# Side-chain changes in a nanobody against a YkgJ family protein

The starting design is a nanobody (VHH) that sits against a largely helical surface of its target, a YkgJ family cysteine cluster protein from Verrucomicrobiota.

Target sequence: MVVECANPNGNYSNCKEFGPAGVGGKEIVGSGGLSDSMSGDGSRAEDLCLACGLCCNGVIFADVRLQPGDDAARLRALGLRVFASRAATGAPGFKQPCAALAGCSCRVYAERPGYCREFECLLLQRVKAGRLERRAALAIIGVARERVERVRRLLRELGDGDETLALSARFRRTAARLEKVGLDEVKADLFGELTLAVHDLNLAVKEAFYP

Starting nanobody: QVQLQESGGGLVQPGGSLRLSCAASGFTISEYRMYWVRQAPEKGLEWVSTISAFGGYIYYKDSVKGRFTVSRDNAKNTLYLQMNSLKPEDAAQYYCAKLLSYLNFFGTEKIYLDYRGQGTQVTVSS

Predicted structure:
Amino acid sequence: MVVECANPNGNYSNCKEFGPAGVGGKEIVGSGGLSDSMSGDGSRAEDLCLACGLCCNGVIFADVRLQPGDDAARLRALGLRVFASRAATGAPGFKQPCAALAGCSCRVYAERPGYCREFECLLLQRVKAGRLERRAALAIIGVARERVERVRRLLRELGDGDETLALSARFRRTAARLEKVGLDEVKADLFGELTLAVHDLNLAVKEAFYP
Amino acid sequence: QVQLQESGGGLVQPGGSLRLSCAASGFTISEYRMYWVRQAPEKGLEWVSTISAFGGYIYYKDSVKGRFTVSRDNAKNTLYLQMNSLKPEDAAQYYCAKLLSYLNFFGTEKIYLDYRGQGTQVTVSS
Repeated sequence: MVVECANPNGNYSNCKEFGPAGVGGKEIVGSGGLSDSMSGDGSRAEDLCLACGLCCNGVIFADVRLQPGDDAARLRALGLRVFASRAATGAPGFKQPCAALAGCSCRVYAERPGYCREFECLLLQRVKAGRLERRAALAIIGVARERVERVRRLLRELGDGDETLALSARFRRTAARLEKVGLDEVKADLFGELTLAVHDLNLAVKEAFYP
Repeated sequence: QVQLQESGGGLVQPGGSLRLSCAASGFTISEYRMYWVRQAPEKGLEWVSTISAFGGYIYYKDSVKGRFTVSRDNAKNTLYLQMNSLKPEDAAQYYCAKLLSYLNFFGTEKIYLDYRGQGTQVTVSS
């Protein structure tokens, strides 16, 4: 189910989600799964992130806000694209895709920003709680990653090669550009497929990864 | 209070024609890029056509080009899809849609197709 909140220029007003689970009000299952979150082969639940990368590659987040105690100068020295506070939006953050991402691993894991240390996506929470098997979680990750690659491929075919931007920003830039100049028949097919691919990806990621 | 109401579907023989309508309320249809999409049973959503905001650009999936025509009546706030030379593969539930943009749980802008109407069924019997 899709929320009703914006005009075509991306401006927001009153947004609510209409999904079966809804937003807010639901209690998270407690700390279940403390005993044996490891699979029979000794794998830890957190090792799923080594196959995933979606929280760091500009798909789930466009940027991450710095937390109290984060050292912006140090993080910038480590290569993160730290930005200063904007007058309208507040605290500093760093852009995604994260410069410290190598494959699905963090090059600066020991010095991760505070948000990165504390964040757990819904998929990981469910595996830790014993509500989702590791193999099923890997399959969900695989589908999501395949949908990301489809979107990236279509963006490149439509002339957007700026992989330093978050995926949603790349889509908006491409859509705005093509609206100004119009489309030939080949590009029209590609843009139609891109729009659906973005829709499909965003639904899959919301269902599996958003708390 | 955005609403989309599709109508005009039905059963036709191969080669037949149908005209679908999408009556919009709660927003001005000409201000948005509008889409026709369709979904056959147990299949994913498929893009059919797009009409751009204000600019009058109209685009079609290759397999329907020449057979389908999109139009818009701004005074009635209504989008149309004229479907000619219908084929069995055109059988589907048809929806009109606009793009919806909102901030997700993490404050990141996300884009979805907003196809909230009931849709209208097109059945092509052979």

Numbering is sequential along each chain and follows no antibody scheme. The nanobody's CDR3 reaches from the helix carrying target T195, H199 and N202 to the loops around target F61 and Y210. CDR1 and CDR2 lie near target E179 and L183, while framework residues L45 and W47 rest on target L196.

All structures, and all gains or losses in binding, come from computation and have not been checked by experiment. Each trial alters the current lead, the best nanobody up to that point.

## Trial 1: I111Y and D114F

Q: What do two new aromatic rings in CDR3 do?

A: I111Y with D114F is predicted to be beneficial, and this variant becomes the current lead. Binder D114 has no steady partner, whereas F114 lies against target T195, L196 and H199 and hydrogen-bonds to H199 through its backbone. As the pose shifts, binder position 111 leaves target F171 and rests on N202, K206 and Y210. Covering more of the helix plausibly helps, though neither change is tested alone.

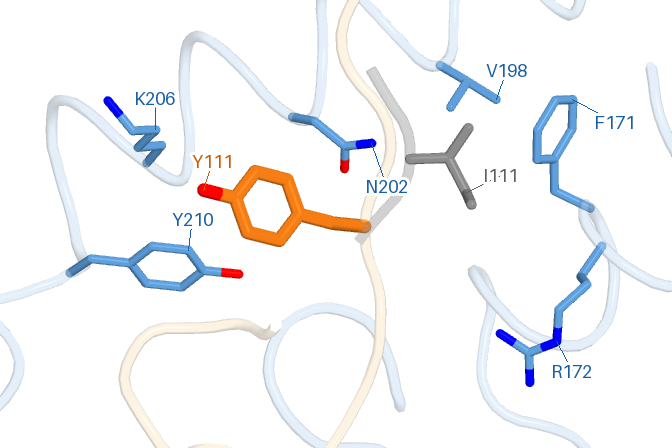
I111Y near target F171, N202, K206 and Y210, with the old side chain gray, the new one orange and the target's residues blue. Each close-up shows one of several predicted models, with close polar atoms joined by dashes; the description keeps to bonds found in a majority of the models.

## Trial 2: Y35T and Y59K

Q: Can tyrosines in CDR1 and CDR2 give way to threonine and lysine?

A: The pair is predicted to be strongly deleterious. In the current lead, Y35 touches target T195, while Y59 covers target G182, L183 and A188 and hydrogen-bonds to the L183 backbone. The variant cannot be placed reliably, so lost ring packing is only a possible cause.

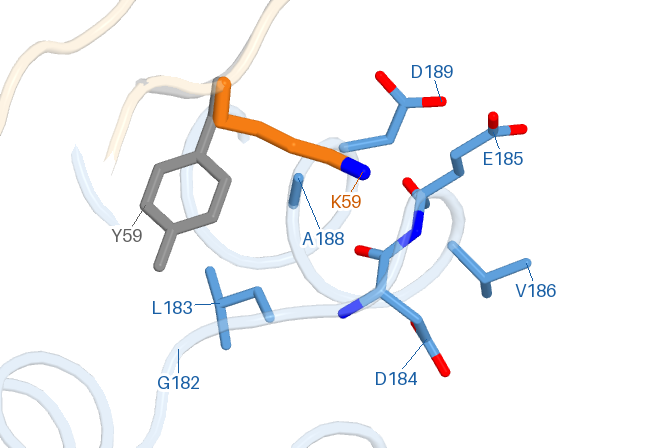
Y59K beside target G182, L183 and A188.

## Trial 3: L99K and N104F

Q: How does CDR3 fare with a new lysine and a new phenylalanine?

A: Together they are predicted to be strongly deleterious, and no dependable pose emerges. Beforehand, binder L99 sits on target F171 and T195, where a charge may be hard to bury. Binder N104 touches target Y210 and hydrogen-bonds to the target I60 backbone, a bond that a phenyl ring cannot make.

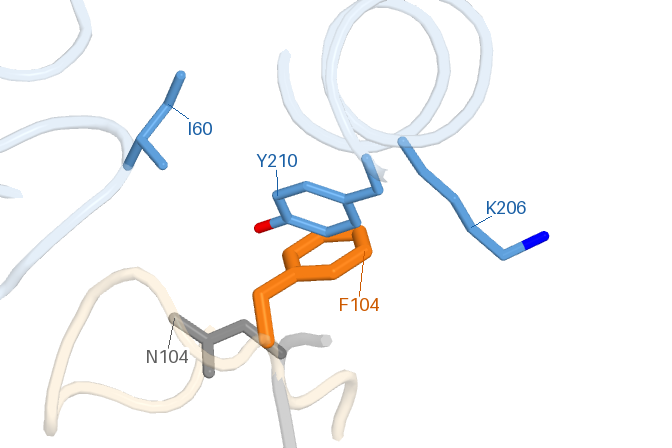
N104F with target I60, K206 and Y210.

## Trial 4: Y57M and F114S

Q: What follows when CDR2 and CDR3 each exchange a ring for a slimmer side chain?

A: The effect is predicted to be strongly deleterious. Binder M57 keeps the tyrosine's contact with target G182 and adds E179, but binder S114 loses hold of target T195, L196 and H199, and the pose shifts. The missing phenylalanine seems the likelier cause, despite new hydrogen bonds elsewhere.

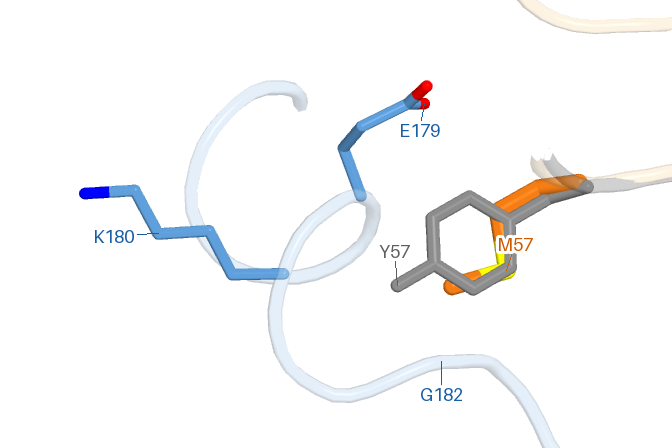
Y57M next to target E179, K180 and G182.

## Trial 5: Y59F and Y112H

Q: Can other rings stand in for tyrosines in CDR2 and CDR3?

A: These changes are predicted to be deleterious. Binder F59 still touches target L183 and A188 but lacks the hydroxyl that bonds to the L183 backbone. In a shifted pose, binder H112 rests on target H199, giving up the tyrosine's contacts with target F171, R172 and N202. Either loss could matter.

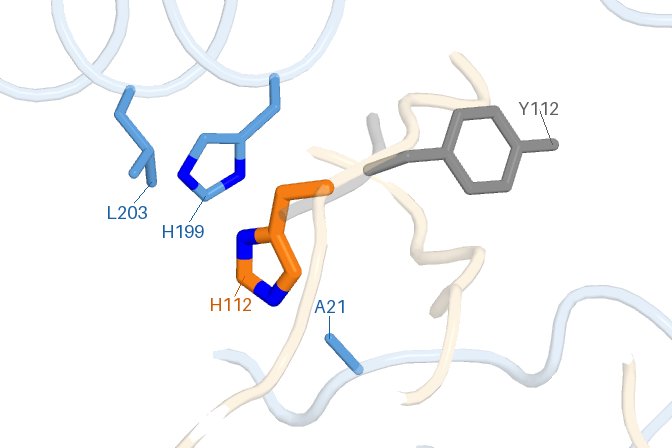
Y112H with target A21, H199 and L203.

## Trial 6: Y112F

Q: What if this CDR3 tyrosine loses only its hydroxyl?

A: Y112F is predicted to be neutral, so the current lead keeps tyrosine. Binder F112 lets go of target R172 and meets S168, while retaining the packing on target F171 and its backbone bond to target N202. The hydroxyl appears dispensable, although new contacts from binder Y57 to target E179 and K180 may compensate.

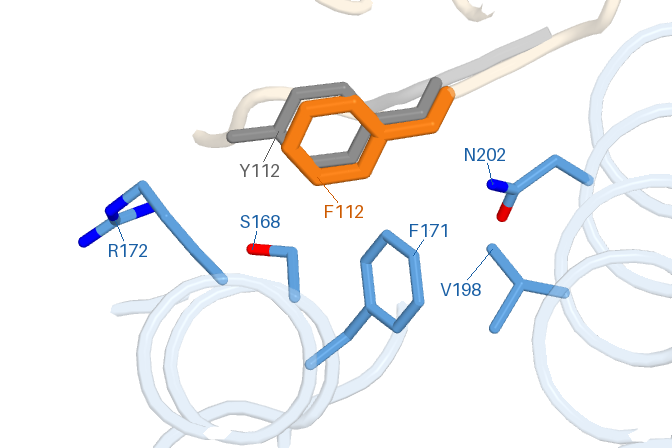
Y112F among target S168, F171, R172 and N202.

## Trial 7: R33D and F114D

Q: What is the effect of an aspartate in each of CDR1 and CDR3?

A: The combination is predicted to be deleterious. Binder R33 forms a salt bridge with target E179, bonds to the A175 backbone and touches F191, while binder F114 covers the helix around target L196. Neither aspartate finds a steady partner. A short acid probably suits neither the acidic neighbor nor the nonpolar patch.

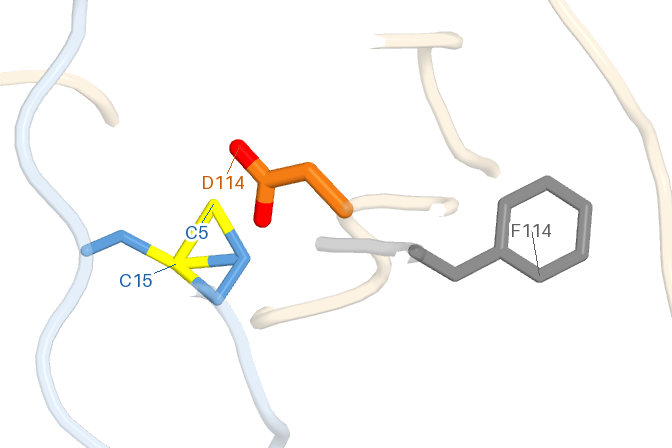
F114D shown with target C5 and C15.

## Trial 8: F105L and F106K

Q: What happens when adjacent CDR3 phenylalanines become leucine and lysine?

A: The exchange is predicted to be neutral and is not carried forward. Binder F106 spans target I60, F61, F119, Y210 and P211, whereas the lysine reaches only target F61 and Y115. However, binder L105 adds target F61 and F119 to that position's contacts with Y210 and P211, so one neighbor may cover for the other.

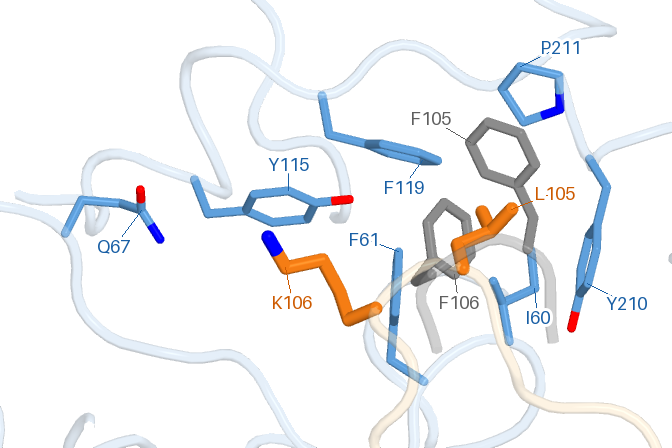
F105L and F106K near target F61, Y115, F119, Y210 and P211.

## Trial 9: N104F

Q: What does this CDR3 change do by itself?

A: On its own, N104F is predicted to be strongly deleterious, so it could account for trial 3 without L99K. The ring still touches target Y210, but the hydrogen bond to the target I60 backbone disappears. Trial 8 loses that bond at no net cost, so the contacts do not fully explain the drop.

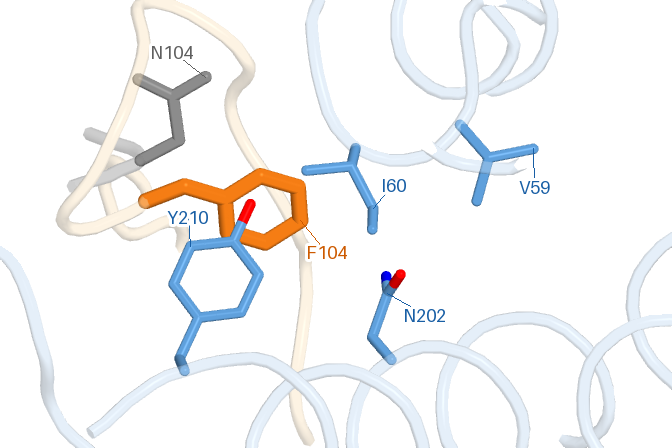
N104F beside target V59, I60, N202 and Y210.

## Trial 10: R33Y and L113Y

Q: How does the design respond to new tyrosines in CDR1 and CDR3?

A: This pairing is predicted to be strongly deleterious, leaving the binding pose uncertain. Tyrosine cannot reproduce the salt bridge from binder R33 to target E179, and it may fit poorly where binder L113 nestles against target H199, N202 and L203.

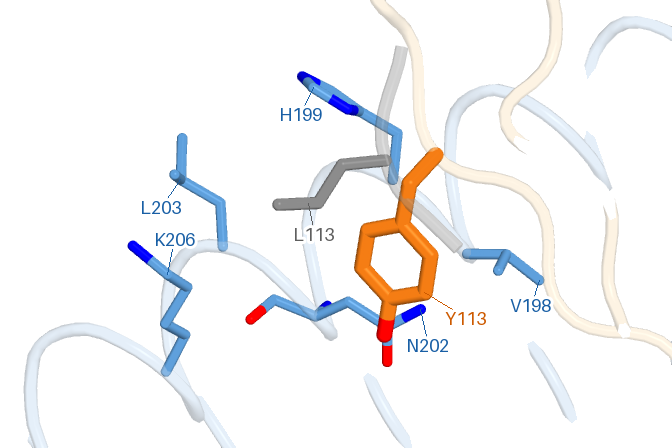
L113Y with target H199, N202, L203 and K206.

## Trial 11: R33Y and K110G

Q: What if R33Y comes with a glycine in CDR3?

A: Again the outcome is predicted to be strongly deleterious, with no trustworthy placement. Binder K110 only grazes target S168 and R172, which points suspicion at the loss of the arginine's contacts with target A175, E179 and F191. Glycine could also loosen the loop.

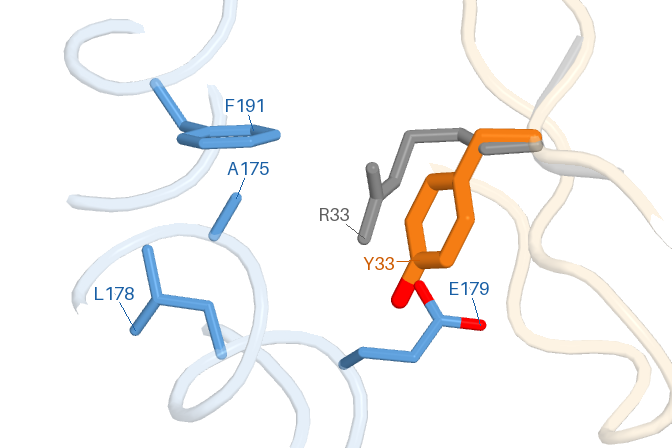
R33Y near target A175, L178, E179 and F191.

## Trial 12: R33Y and L113Q

Q: And if R33Y comes with a glutamine in CDR3?

A: That, too, is predicted to be strongly deleterious, and the pose is unresolved. Polar glutamine may be a poor substitute for leucine against target L203. R33Y is the common suspect in trials 10 to 12, but none of them isolates it.

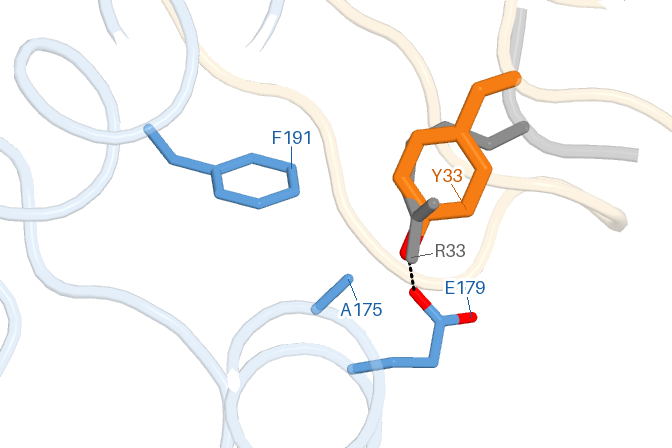
R33Y alongside target A175, E179 and F191.

## Trial 13: Y59K and F114W

Q: What comes of a lysine in CDR2 and a larger ring in CDR3?

A: The two are predicted to be strongly deleterious, with no convincing pose. Tryptophan may be too bulky for the phenylalanine's place on target T195, L196 and H199. Yet Y59K, which removes the ring lying on target L183 and A188, also appears in trial 2 and might be sufficient.

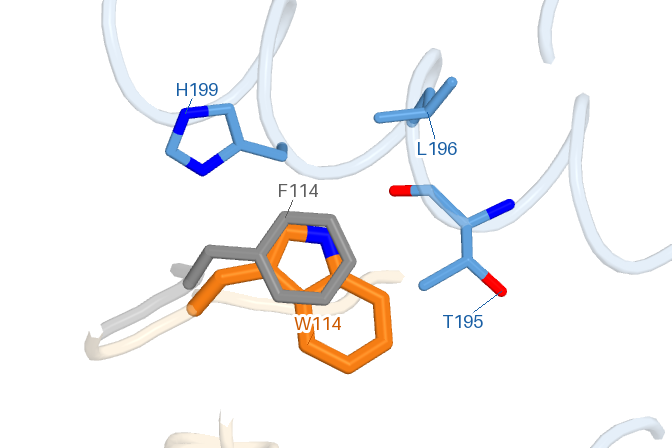
F114W against target T195, L196 and H199.

## Trial 14: R33W and G55S

Q: What do tryptophan in CDR1 and serine in CDR2 do together?

A: They are predicted to be beneficial, and both enter the current lead. Binder W33 gives up the salt bridge but hydrogen-bonds to target E179 and lies against A175, L178, E179 and F191. Where glycine has no steady contact, binder S55 bonds to both the side chain and backbone of target E179. The pose shifts, and the binder F54 backbone joins in. This network plausibly makes up for the charge pair, though the credit cannot be divided.

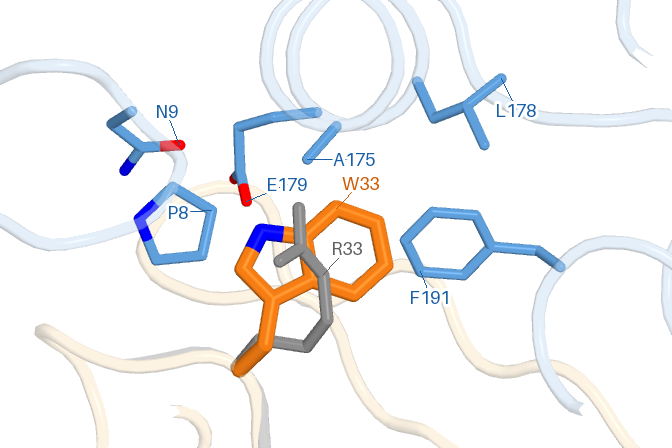
R33W among target A175, L178, E179 and F191.

## Trial 15: F105P

Q: How does a proline sit in the middle of CDR3?

A: F105P is predicted to be beneficial and is carried forward. In the preceding lead, F105 touches only target P211, whereas proline meets both Y210 and P211. With a shift in pose, binder L99 regains target T195, and binder E109 bonds to target S168, though a few other contacts lapse. Proline may hold the loop in a favorable shape.

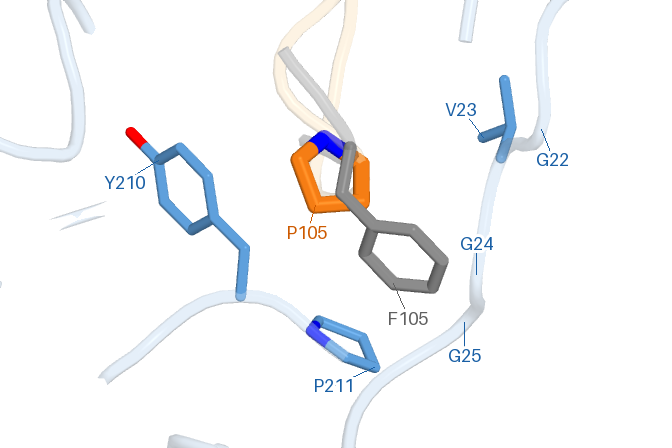
F105P near target V23, Y210 and P211.

## Trial 16: S52L and F54K

Q: What difference do leucine and lysine make in CDR2?

A: They are predicted to be neutral, and the current lead stands. Binder position 52 only brushes target E179 either way. Binder position 54 bonds to that glutamate through its backbone, which may explain why its side chain can vary. Some bonds from binder A53 and S55 to the glutamate vanish without an evident net penalty.

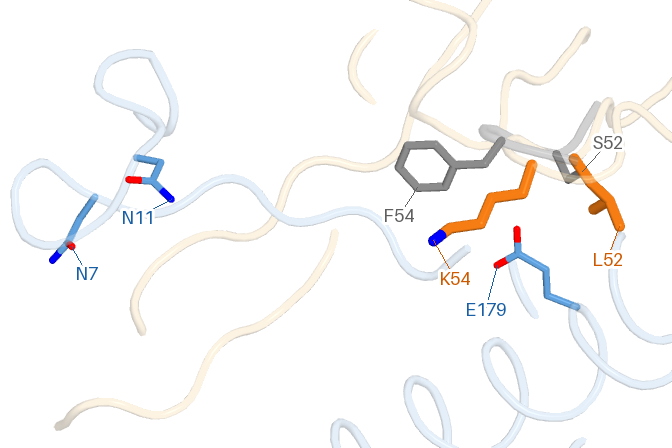
S52L and F54K with target N7, N11 and E179.

## Trial 17: L103R

Q: Does it matter if this CDR3 leucine becomes arginine?

A: L103R is predicted to be neutral and is not kept. Although the pose shifts, neither side chain contacts the target consistently, which probably explains the tolerance.

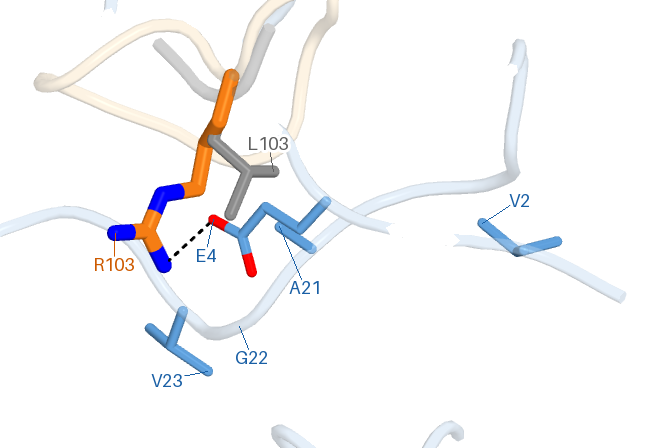
L103R shown with target V2, E4, A21 and V23.

## Trial 18: S101I and F106I

Q: What results from two isoleucines in CDR3?

A: The double change is predicted to be deleterious. Unlike the serine, binder I101 engages the target, at V3, C5 and Y12. Binder I106 keeps much of the ring's packing and gains a backbone bond to target Y115, but loses target F61 and F209. The salt bridge from binder E109 to target R172 also breaks. These losses seem to outweigh the gains.

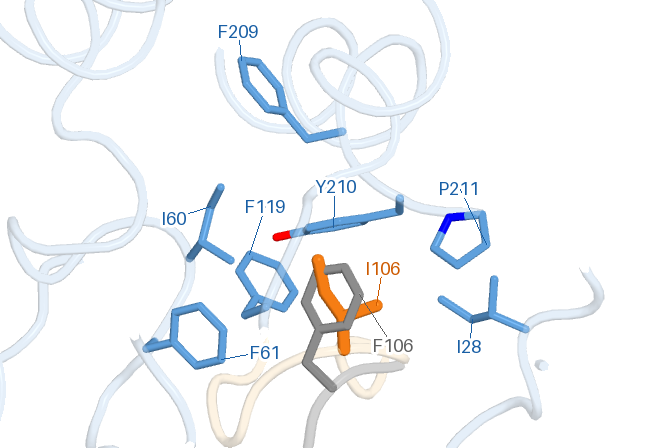
F106I among target I60, F61, F119, F209, Y210 and P211.

## The best design and what the target wants

The overall best comes from trial 15 and carries R33W, G55S, F105P, I111Y and D114F. It is predicted to bind far better than the start, with a confidently modelled interface.

Final nanobody: QVQLQESGGGLVQPGGSLRLSCAASGFTISEYWMYWVRQAPEKGLEWVSTISAFSGYIYYKDSVKGRFTVSRDNAKNTLYLQMNSLKPEDAAQYYCAKLLSYLNPFGTEKYYLFYRGQGTQVTVSS

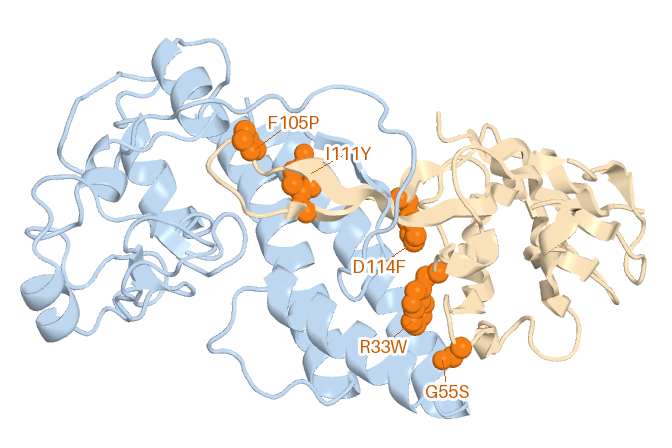
The whole final complex, with the target pale blue, the binder pale orange and the side chains that differ from the start as orange spheres.

The predictions favor a run of aromatic and nonpolar CDR3 side chains along the target's helices: binder Y111 on target K206 and nearby Y210, tyrosine or phenylalanine at binder position 112 on target F171, binder L113 on target L203, and binder F114 on target T195, L196 and H199. Against the target's loops, they favor binder N104, P105 and F106, although lysine at 106 is tolerated beside leucine at 105. Around target E179, they favor binder W33 with S55, combining packing with hydrogen bonds, while binder Y59 holds target L183.

The clearest change to avoid is N104F. The predictions also disfavor variants carrying R33Y, Y59K, or serine or aspartate in place of binder F114, though each of these is seen only alongside another change.